The target was coproporphyrinogen III oxidase from Flavobacterium, possibly a single domain of it.

Target sequence: MKIRFSENELNFLKSTLFKEKINLDLTLIKEEMTNISDDFADEIRDWALEKQQVVGFDENYELTKEGKILENIIDKLCN

Starting antibody Fv, with heavy (H:) and light (L:) chains each numbered sequentially: VH: QVQLKESGPGLVAPSQSLSITCTVSGFSLTYAGIHWVRQPPGKGLEWLGVIRHDGSTYYNSALMSRLSINRDNSKSQVFLKLNSLQTDDTAIYYCARVERVRGSITVYWGQGTLVTVSA VL: DIQMTQSPASLSASVGETVTITCRASENVNNHVAWYQHKQGKSPQLLVYNADKLAEGVPSRFSGSGSGTQFSLKINSLQPEDFGSYYCQHLNKKKDTFGGGTKLEIK

Predicted starting complex, target first:
Amino acid sequence: MKIRFSENELNFLKSTLFKEKINLDLTLIKEEMTNISDDFADEIRDWALEKQQVVGFDENYELTKEGKILENIIDKLCN
Amino acid sequence: QVQLKESGPGLVAPSQSLSITCTVSGFSLTYAGIHWVRQPPGKGLEWLGVIRHDGSTYYNSALMSRLSINRDNSKSQVFLKLNSLQTDDTAIYYCARVERVRGSITVYWGQGTLVTVSA
Amino acid sequence: DIQMTQSPASLSASVGETVTITCRASENVNNHVAWYQHKQGKSPQLLVYNADKLAEGVPSRFSGSGSGTQFSLKINSLQPEDFGSYYCQHLNKKKDTFGGGTKLEIK
């Protein structure tokens, strides 16, 4: 699987995923990723789907800035 | 698959306390809030309160002196407690989860449990 | 708590007619209003969210409108399965409020 994260997406992952998923091989997460395993991608995507429910929508169920970043990350991990 | 199910006592005497359990599956309470709603016979829906993903709670102001909501995330259970029951607390009680996915909202409801408050 | 004033409280109509139910919020709630159908013996069902967005699987004869403090649910070409009760709600992650409900009965 080949994935390209934007700077905002990578910064978000560094500030959140890296602190929450300390058992992942975080050296694999960079701006352009090639030949990542399906299991690695699935683990990040599953985390992002759960995180979306906490930070992705505000008090009125409106999409937040973090929610938009997470939507983009999720979409990239599904292809 | 998201599911919610209420389990309550059926019949309770006035002045006693009501306890209802909402058991959930298909999602983690760490990432989701649970709302409580009731409908008295012949009346409309009444929002009771919510326990949010972080454990914080909000209550209907008319009931907040008698109402508490707690949870056990490891058991996937949310608990509604209503003290000092009166006969007008007779209702069908529901738990519900609101989920937003991209451009759409879904509300998952339990089937409801009837609680009758009668001497 | 925000109050949601719904009218009418009851309504009689025939199959094929068009009906409109209204809801007024006691303060500005922007577009954060939902509409539910509730039939006896069943759980409530979401029809509309964000004032005018149709929920998944809801027939297009239902439509919502409004913003701020004034909201409407319109049901075109009533079907037999549309009779029941309808509720507006201020939908948010804190305190919600339902309207008093509208009972829609067959004439």

No measurements entered into what follows; every structure and outcome was a computed prediction.

Round 1 tried H:V98Y+L:K93R. H:Val98 had packed against the target's Tyr61 (target residues carry no prefix). L:Lys93 had lain along Asp58, Glu59 and Tyr61, hydrogen bonding to the backbone of Phe57 and Glu59. Placed in the starting design, the pair seemed highly unfavorable to predicted binding. No reliable complex emerged, so new contacts could not be read. Larger side chains may have crowded Tyr61, but neither substitution could be blamed alone.

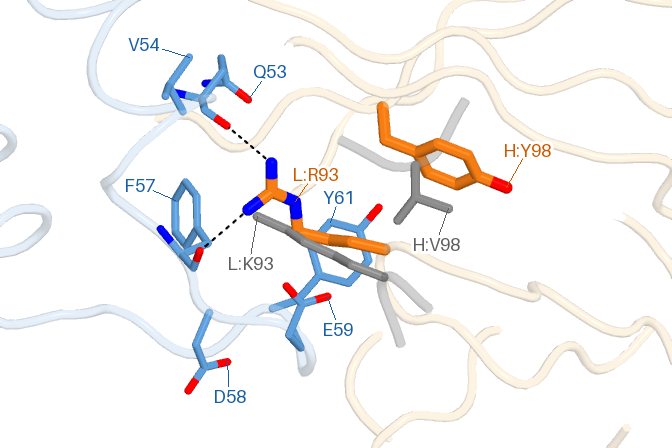
L:K93R and H:V98Y near Phe57, Asp58, Glu59 and Tyr61, with old side chains in gray, new ones in orange and target residues in blue. Each close-up shows one of several predicted models, with close polar atoms joined by dashes; the text counts only contacts that most of the models share.

Round 2 tried L:N92V in CDR-L3, where the asparagine had only grazed Glu59, Asn60 and Tyr61. The substitution greatly weakened predicted binding. The model could not place the binder with confidence. Such slight contacts did not explain the loss; perhaps a branched, nonpolar valine disturbed the loop that presented L:Lys93.

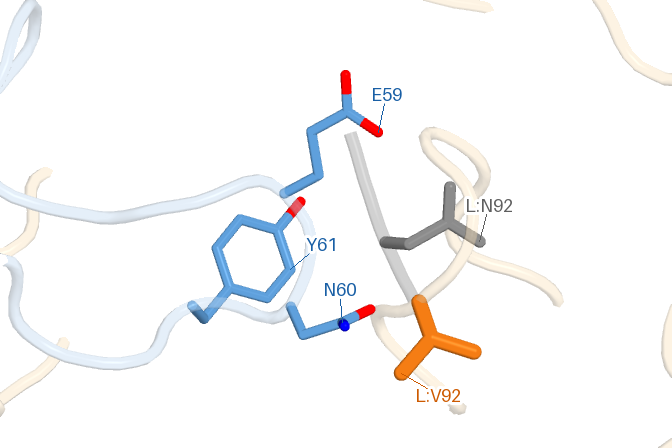
L:N92V beside Glu59, Asn60 and Tyr61.

Round 3 tried H:E99R+L:H32Y. H:Glu99, in CDR-H3, had just brushed Gln53, while L:His32, in CDR-L1, had packed on Asn60 and Glu62 and hydrogen bonded to the latter. The prediction flagged an affinity gain, and the pair entered the running best.

H:Arg99 formed a salt bridge with Glu50 and packed on Gln53, and L:Tyr32 kept the histidine's contacts. H:Arg97 also gained a salt bridge to Glu50, while H:Tyr31 added a hydrogen bond to Glu20 and packing on Lys51. Reversing a negative charge near Glu50 plausibly turned repulsion into attraction, although this round could not divide the credit.

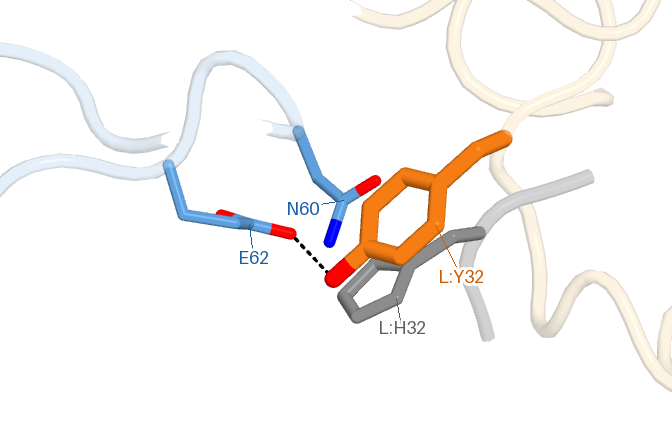
L:H32Y beside Asn60 and Glu62.

Round 4 tried H:R102N in CDR-H3, where the arginine had formed salt bridges with Glu71 and Asp75 on a target helix. With asparagine present, the binder's hold was predicted to loosen sharply. No dependable pose was found. Short and neutral, asparagine probably could not reach far enough to replace the arginine's interactions.

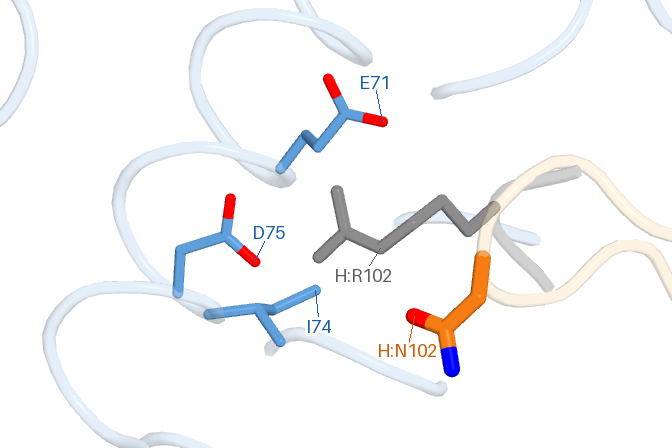
H:R102N near Glu71, Ile74 and Asp75.

Round 5 tried H:R100K, also in CDR-H3. The arginine had packed on Phe57 and Tyr61, hydrogen bonded to the backbone of Tyr61, and used its own backbone to bond with Gln53. With lysine, computed binding came out stronger than for the running best, and the substitution was carried forward.

H:Lys100 preserved all those interactions. Its neighbor H:Val101 gained packing on Leu49, while L:Leu91 lost its packing on Tyr61. The slimmer lysine may have let the loop settle better while still offering a long aliphatic stem and a hydrogen bond donor.

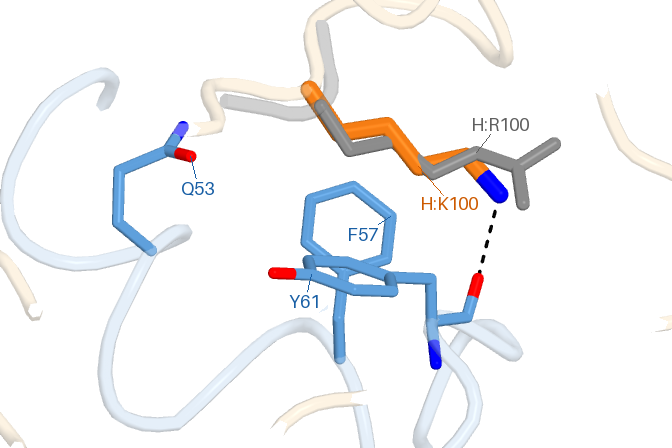
H:R100K among Gln53, Phe57 and Tyr61.

Round 6 tried H:R52V+L:K93L. H:Arg52, in CDR-H2, had made a salt bridge with Glu59. L:Lys93 had followed the Asp58 to Tyr61 loop and donated hydrogen bonds to the backbone of Gln53 and Phe57. In the running best, these substitutions appeared strongly unfavorable to modelled binding.

H:Val52 made no lasting contact. L:Leu93 kept the backbone pairing with Glu59 and packing on Glu59 and Tyr61, but lost the bonds to Gln53 and Phe57. New contacts from L:Leu91 and L:Asn92 did not compensate. Stripping charge and donors from beside an acidic loop was the likely cost, though each substitution's share remained unknown.

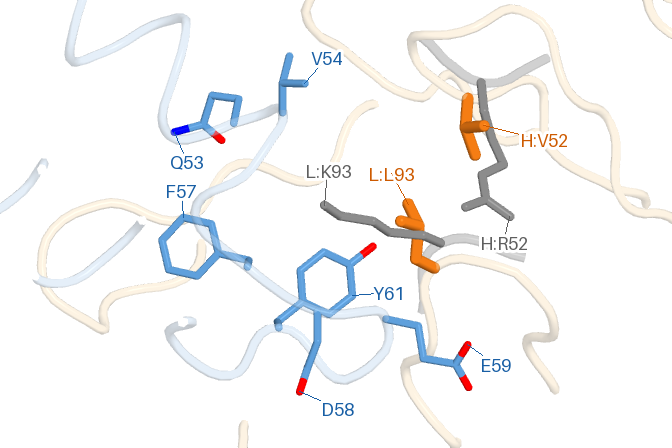
L:K93L and H:R52V near Gln53, Phe57, Asp58, Glu59 and Tyr61.

Round 7 tried H:G33A in CDR-H1, where the glycine had no regular contact with the target. The substitution improved predicted binding and joined the running best. Alanine made no steady contact either. Elsewhere, H:Arg99 firmed up its packing on Gln53, and L:Lys94 lost a salt bridge to Glu59. These shifts did not clearly explain the gain; alanine may have steadied the loop, since it allows fewer backbone conformations than glycine.

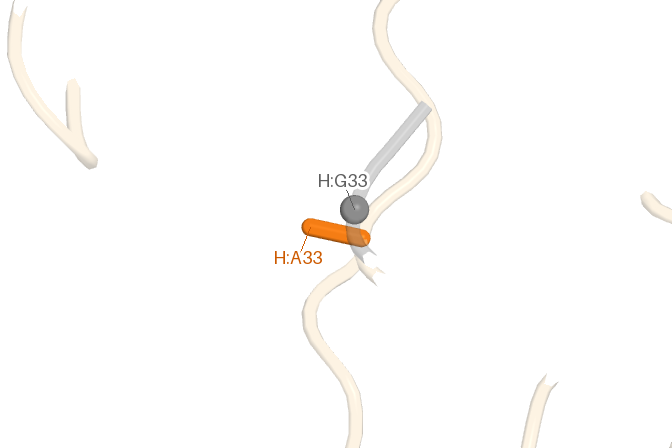
H:G33A, with no target residue close enough to be drawn.

Round 8 tried H:R97Y in CDR-H3, replacing an arginine that had formed a salt bridge with Glu50. Here the model flagged a loss of affinity. H:Tyr97 merely skimmed Gln53, and H:Arg99 lost its hold on both Glu50 and Gln53, although the backbone of H:Ser28 gained a hydrogen bond to Glu50. The arginines seemed to work together, so that removing one unsettled the other.

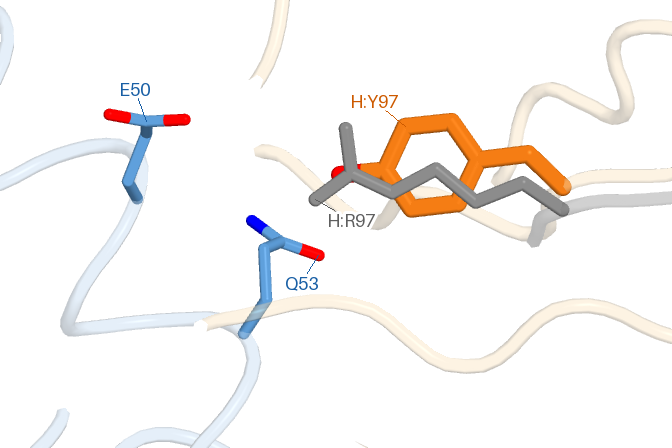
H:R97Y near Glu50 and Gln53.

Round 9 tried L:K94L in CDR-L3, where the lysine had rested against Glu59. With leucine in place, the binder's grip was expected to slacken severely. The model gave no trustworthy arrangement of the complex. Even without a steady salt bridge, lysine had probably supplied useful positive charge beside this exposed glutamate, which leucine could not.

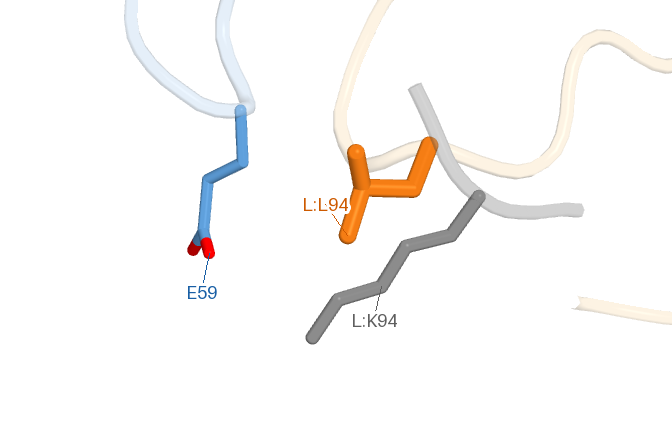
L:K94L beside Glu59.

Round 10 tried H:R99I+L:L91E. H:Arg99 had paired with Glu50 and packed on Gln53, whereas L:Leu91 had hardly touched Tyr61. Predicted binding came out far weaker than for the running best.

H:Ile99 only grazed Gln53. L:Glu91 did pack on Tyr61, but H:Val98 lost its packing there, and H:Lys100 and L:Lys93 lost their bonds to the backbone of Tyr61 and Gln53, respectively. Both the missing salt bridge and a new carboxylate facing an acidic target could have contributed.

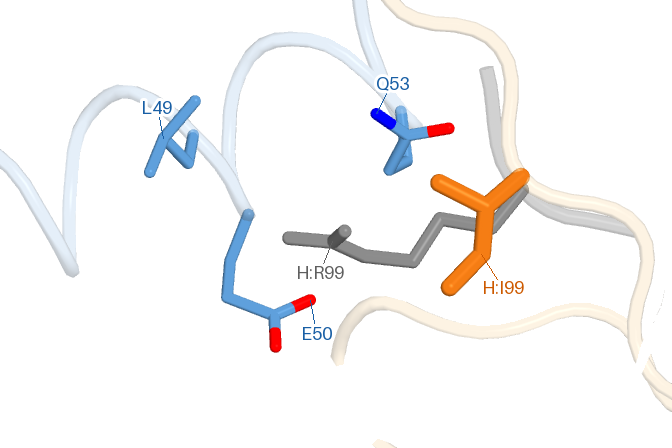
H:R99I near Leu49, Glu50 and Gln53.

Round 11 tried H:R97Q+H:R102L. H:Arg97 had paired with Glu50, and H:Arg102 with Glu71 and Asp75. Introduced into the running best, the combination looked very unfavorable to computed binding. H:Gln97 had no stable partner, and H:Leu102 made only glancing contact with Asp75. CDR-H3 had given up salt bridges at separate acidic patches, which probably explained the loss without showing which mattered more.

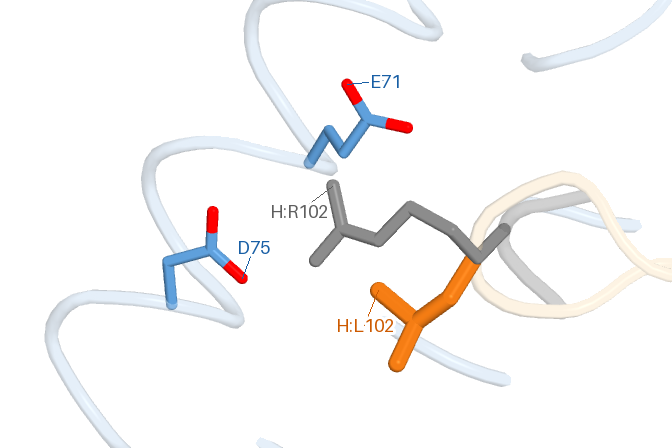
H:R102L near Glu71 and Asp75.

Round 12 tried H:K100T. The lysine had packed on Phe57 and Tyr61, with hydrogen bonds to Gln53 and the Tyr61 backbone. Threonine weakened predicted binding by a wide margin.

It kept the backbone bond to Gln53 and the packing on Phe57, but lost Tyr61 altogether. H:Arg102 also let go of Glu71, and renewed packing of L:Leu91 on Tyr61 did not make up the difference. Since arginine and lysine had both reached Tyr61, length seemed to be what threonine lacked.

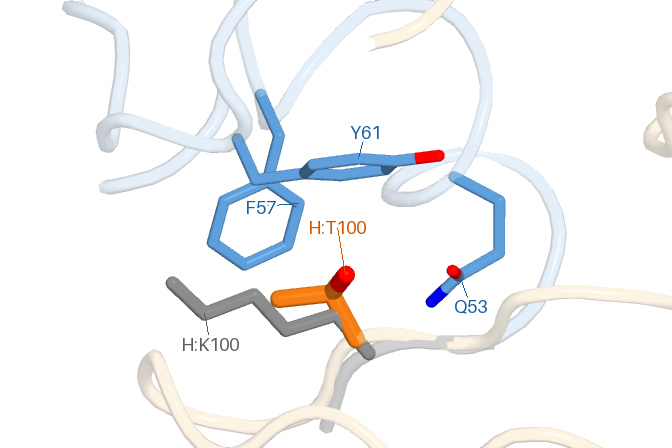
H:K100T among Gln53, Phe57 and Tyr61.

Round 13 tried H:R102Y, where the arginine had packed on Glu71 and formed salt bridges with it and Asp75. The prediction flagged essentially no change in affinity, and the running best kept its arginine. H:Tyr102 packed on both acidic residues and hydrogen bonded to Asp75. Set beside the asparagine and leucine variants, this suggested that the position needed reach and a polar tip more than a formal charge.

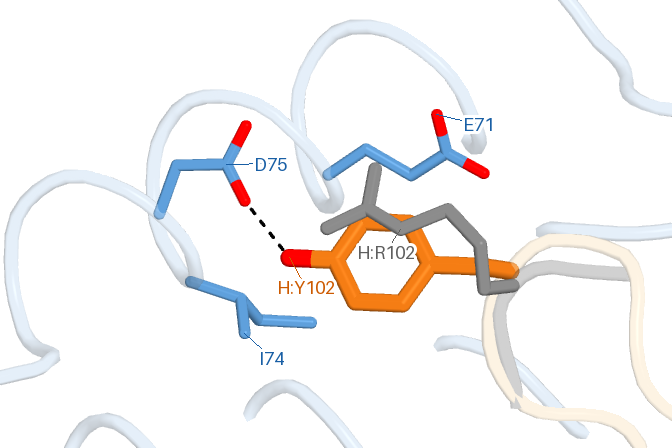
H:R102Y near Glu71, Ile74 and Asp75.

Round 14 tried H:R99K, replacing the arginine that had bridged to Glu50 and leaned on Gln53. Given lysine here, the binder's hold was predicted to loosen. H:Lys99 formed no salt bridge and scarcely met Gln53. Charge alone seemed insufficient, and arginine's longer reach and broad guanidinium group probably mattered. The same exchange had helped at H:100, so even a conservative substitution depended on its surroundings.

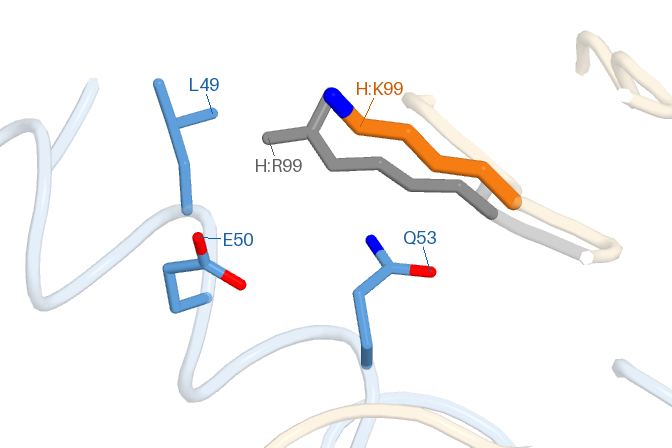
H:R99K near Leu49, Glu50 and Gln53.

Round 15 tried H:R97D, where the arginine had been paired with Glu50. With aspartate, modelled binding came out much weaker than for the running best. H:Asp97 found no steady contact, H:Arg99 lost its salt bridge to Glu50, and H:Arg102 lost Glu71. A negative charge near Glu50 likely added repulsion to the loss of attraction, consistent with a larger penalty than tyrosine had incurred.

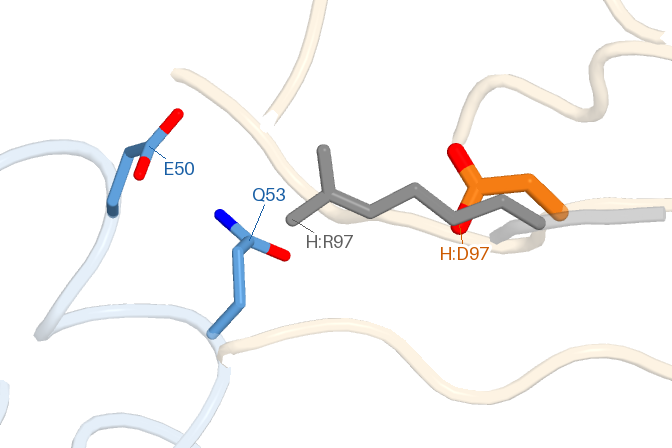
H:R97D near Glu50 and Gln53.

The best design overall was the one reached in round 7, carrying H:G33A+H:E99R+H:R100K+L:H32Y. It was predicted to bind far better than the start, and its interface was modelled with confidence.

Final sequence: VH: QVQLKESGPGLVAPSQSLSITCTVSGFSLTYAAIHWVRQPPGKGLEWLGVIRHDGSTYYNSALMSRLSINRDNSKSQVFLKLNSLQTDDTAIYYCARVRKVRGSITVYWGQGTLVTVSA VL: DIQMTQSPASLSASVGETVTITCRASENVNNYVAWYQHKQGKSPQLLVYNADKLAEGVPSRFSGSGSGTQFSLKINSLQPEDFGSYYCQHLNKKKDTFGGGTKLEIK

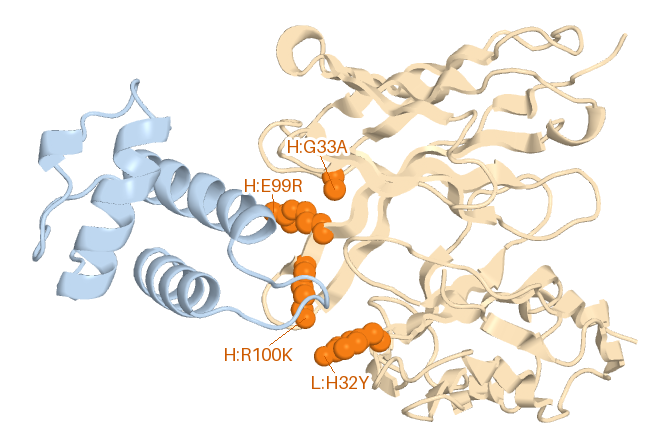
The whole final complex, with the target in pale blue, the binder in pale orange and side chains that differ from the start as orange spheres.

Taken together, the predictions favored a binder that met this acidic surface with long, mostly positive side chains. Glu50 was best served by arginines at both H:97 and H:99. Glu71 and Asp75 accepted arginine or tyrosine at H:102. Phe57 and Tyr61 called for a long donor at H:100, with lysine preferred over arginine. Around Glu59, the predictions supported keeping L:Asn92 and L:Lys94, along with H:Arg52 and L:Lys93, although the latter two were changed only in combinations.

H:Val98 and H:Ile105 packed on Tyr61, H:Val101 on Leu49, and H:Tyr31 and H:His53 on Val54, while L:Tyr32 engaged Asn60 and Glu62; none of these contacts was tested alone. Away from the contact surface, alanine was favored over glycine at H:33. The changes to avoid, by these predictions, were negative charge near Glu50, short side chains at H:100 or H:102, and nonpolar replacements for the polar residues facing Glu59.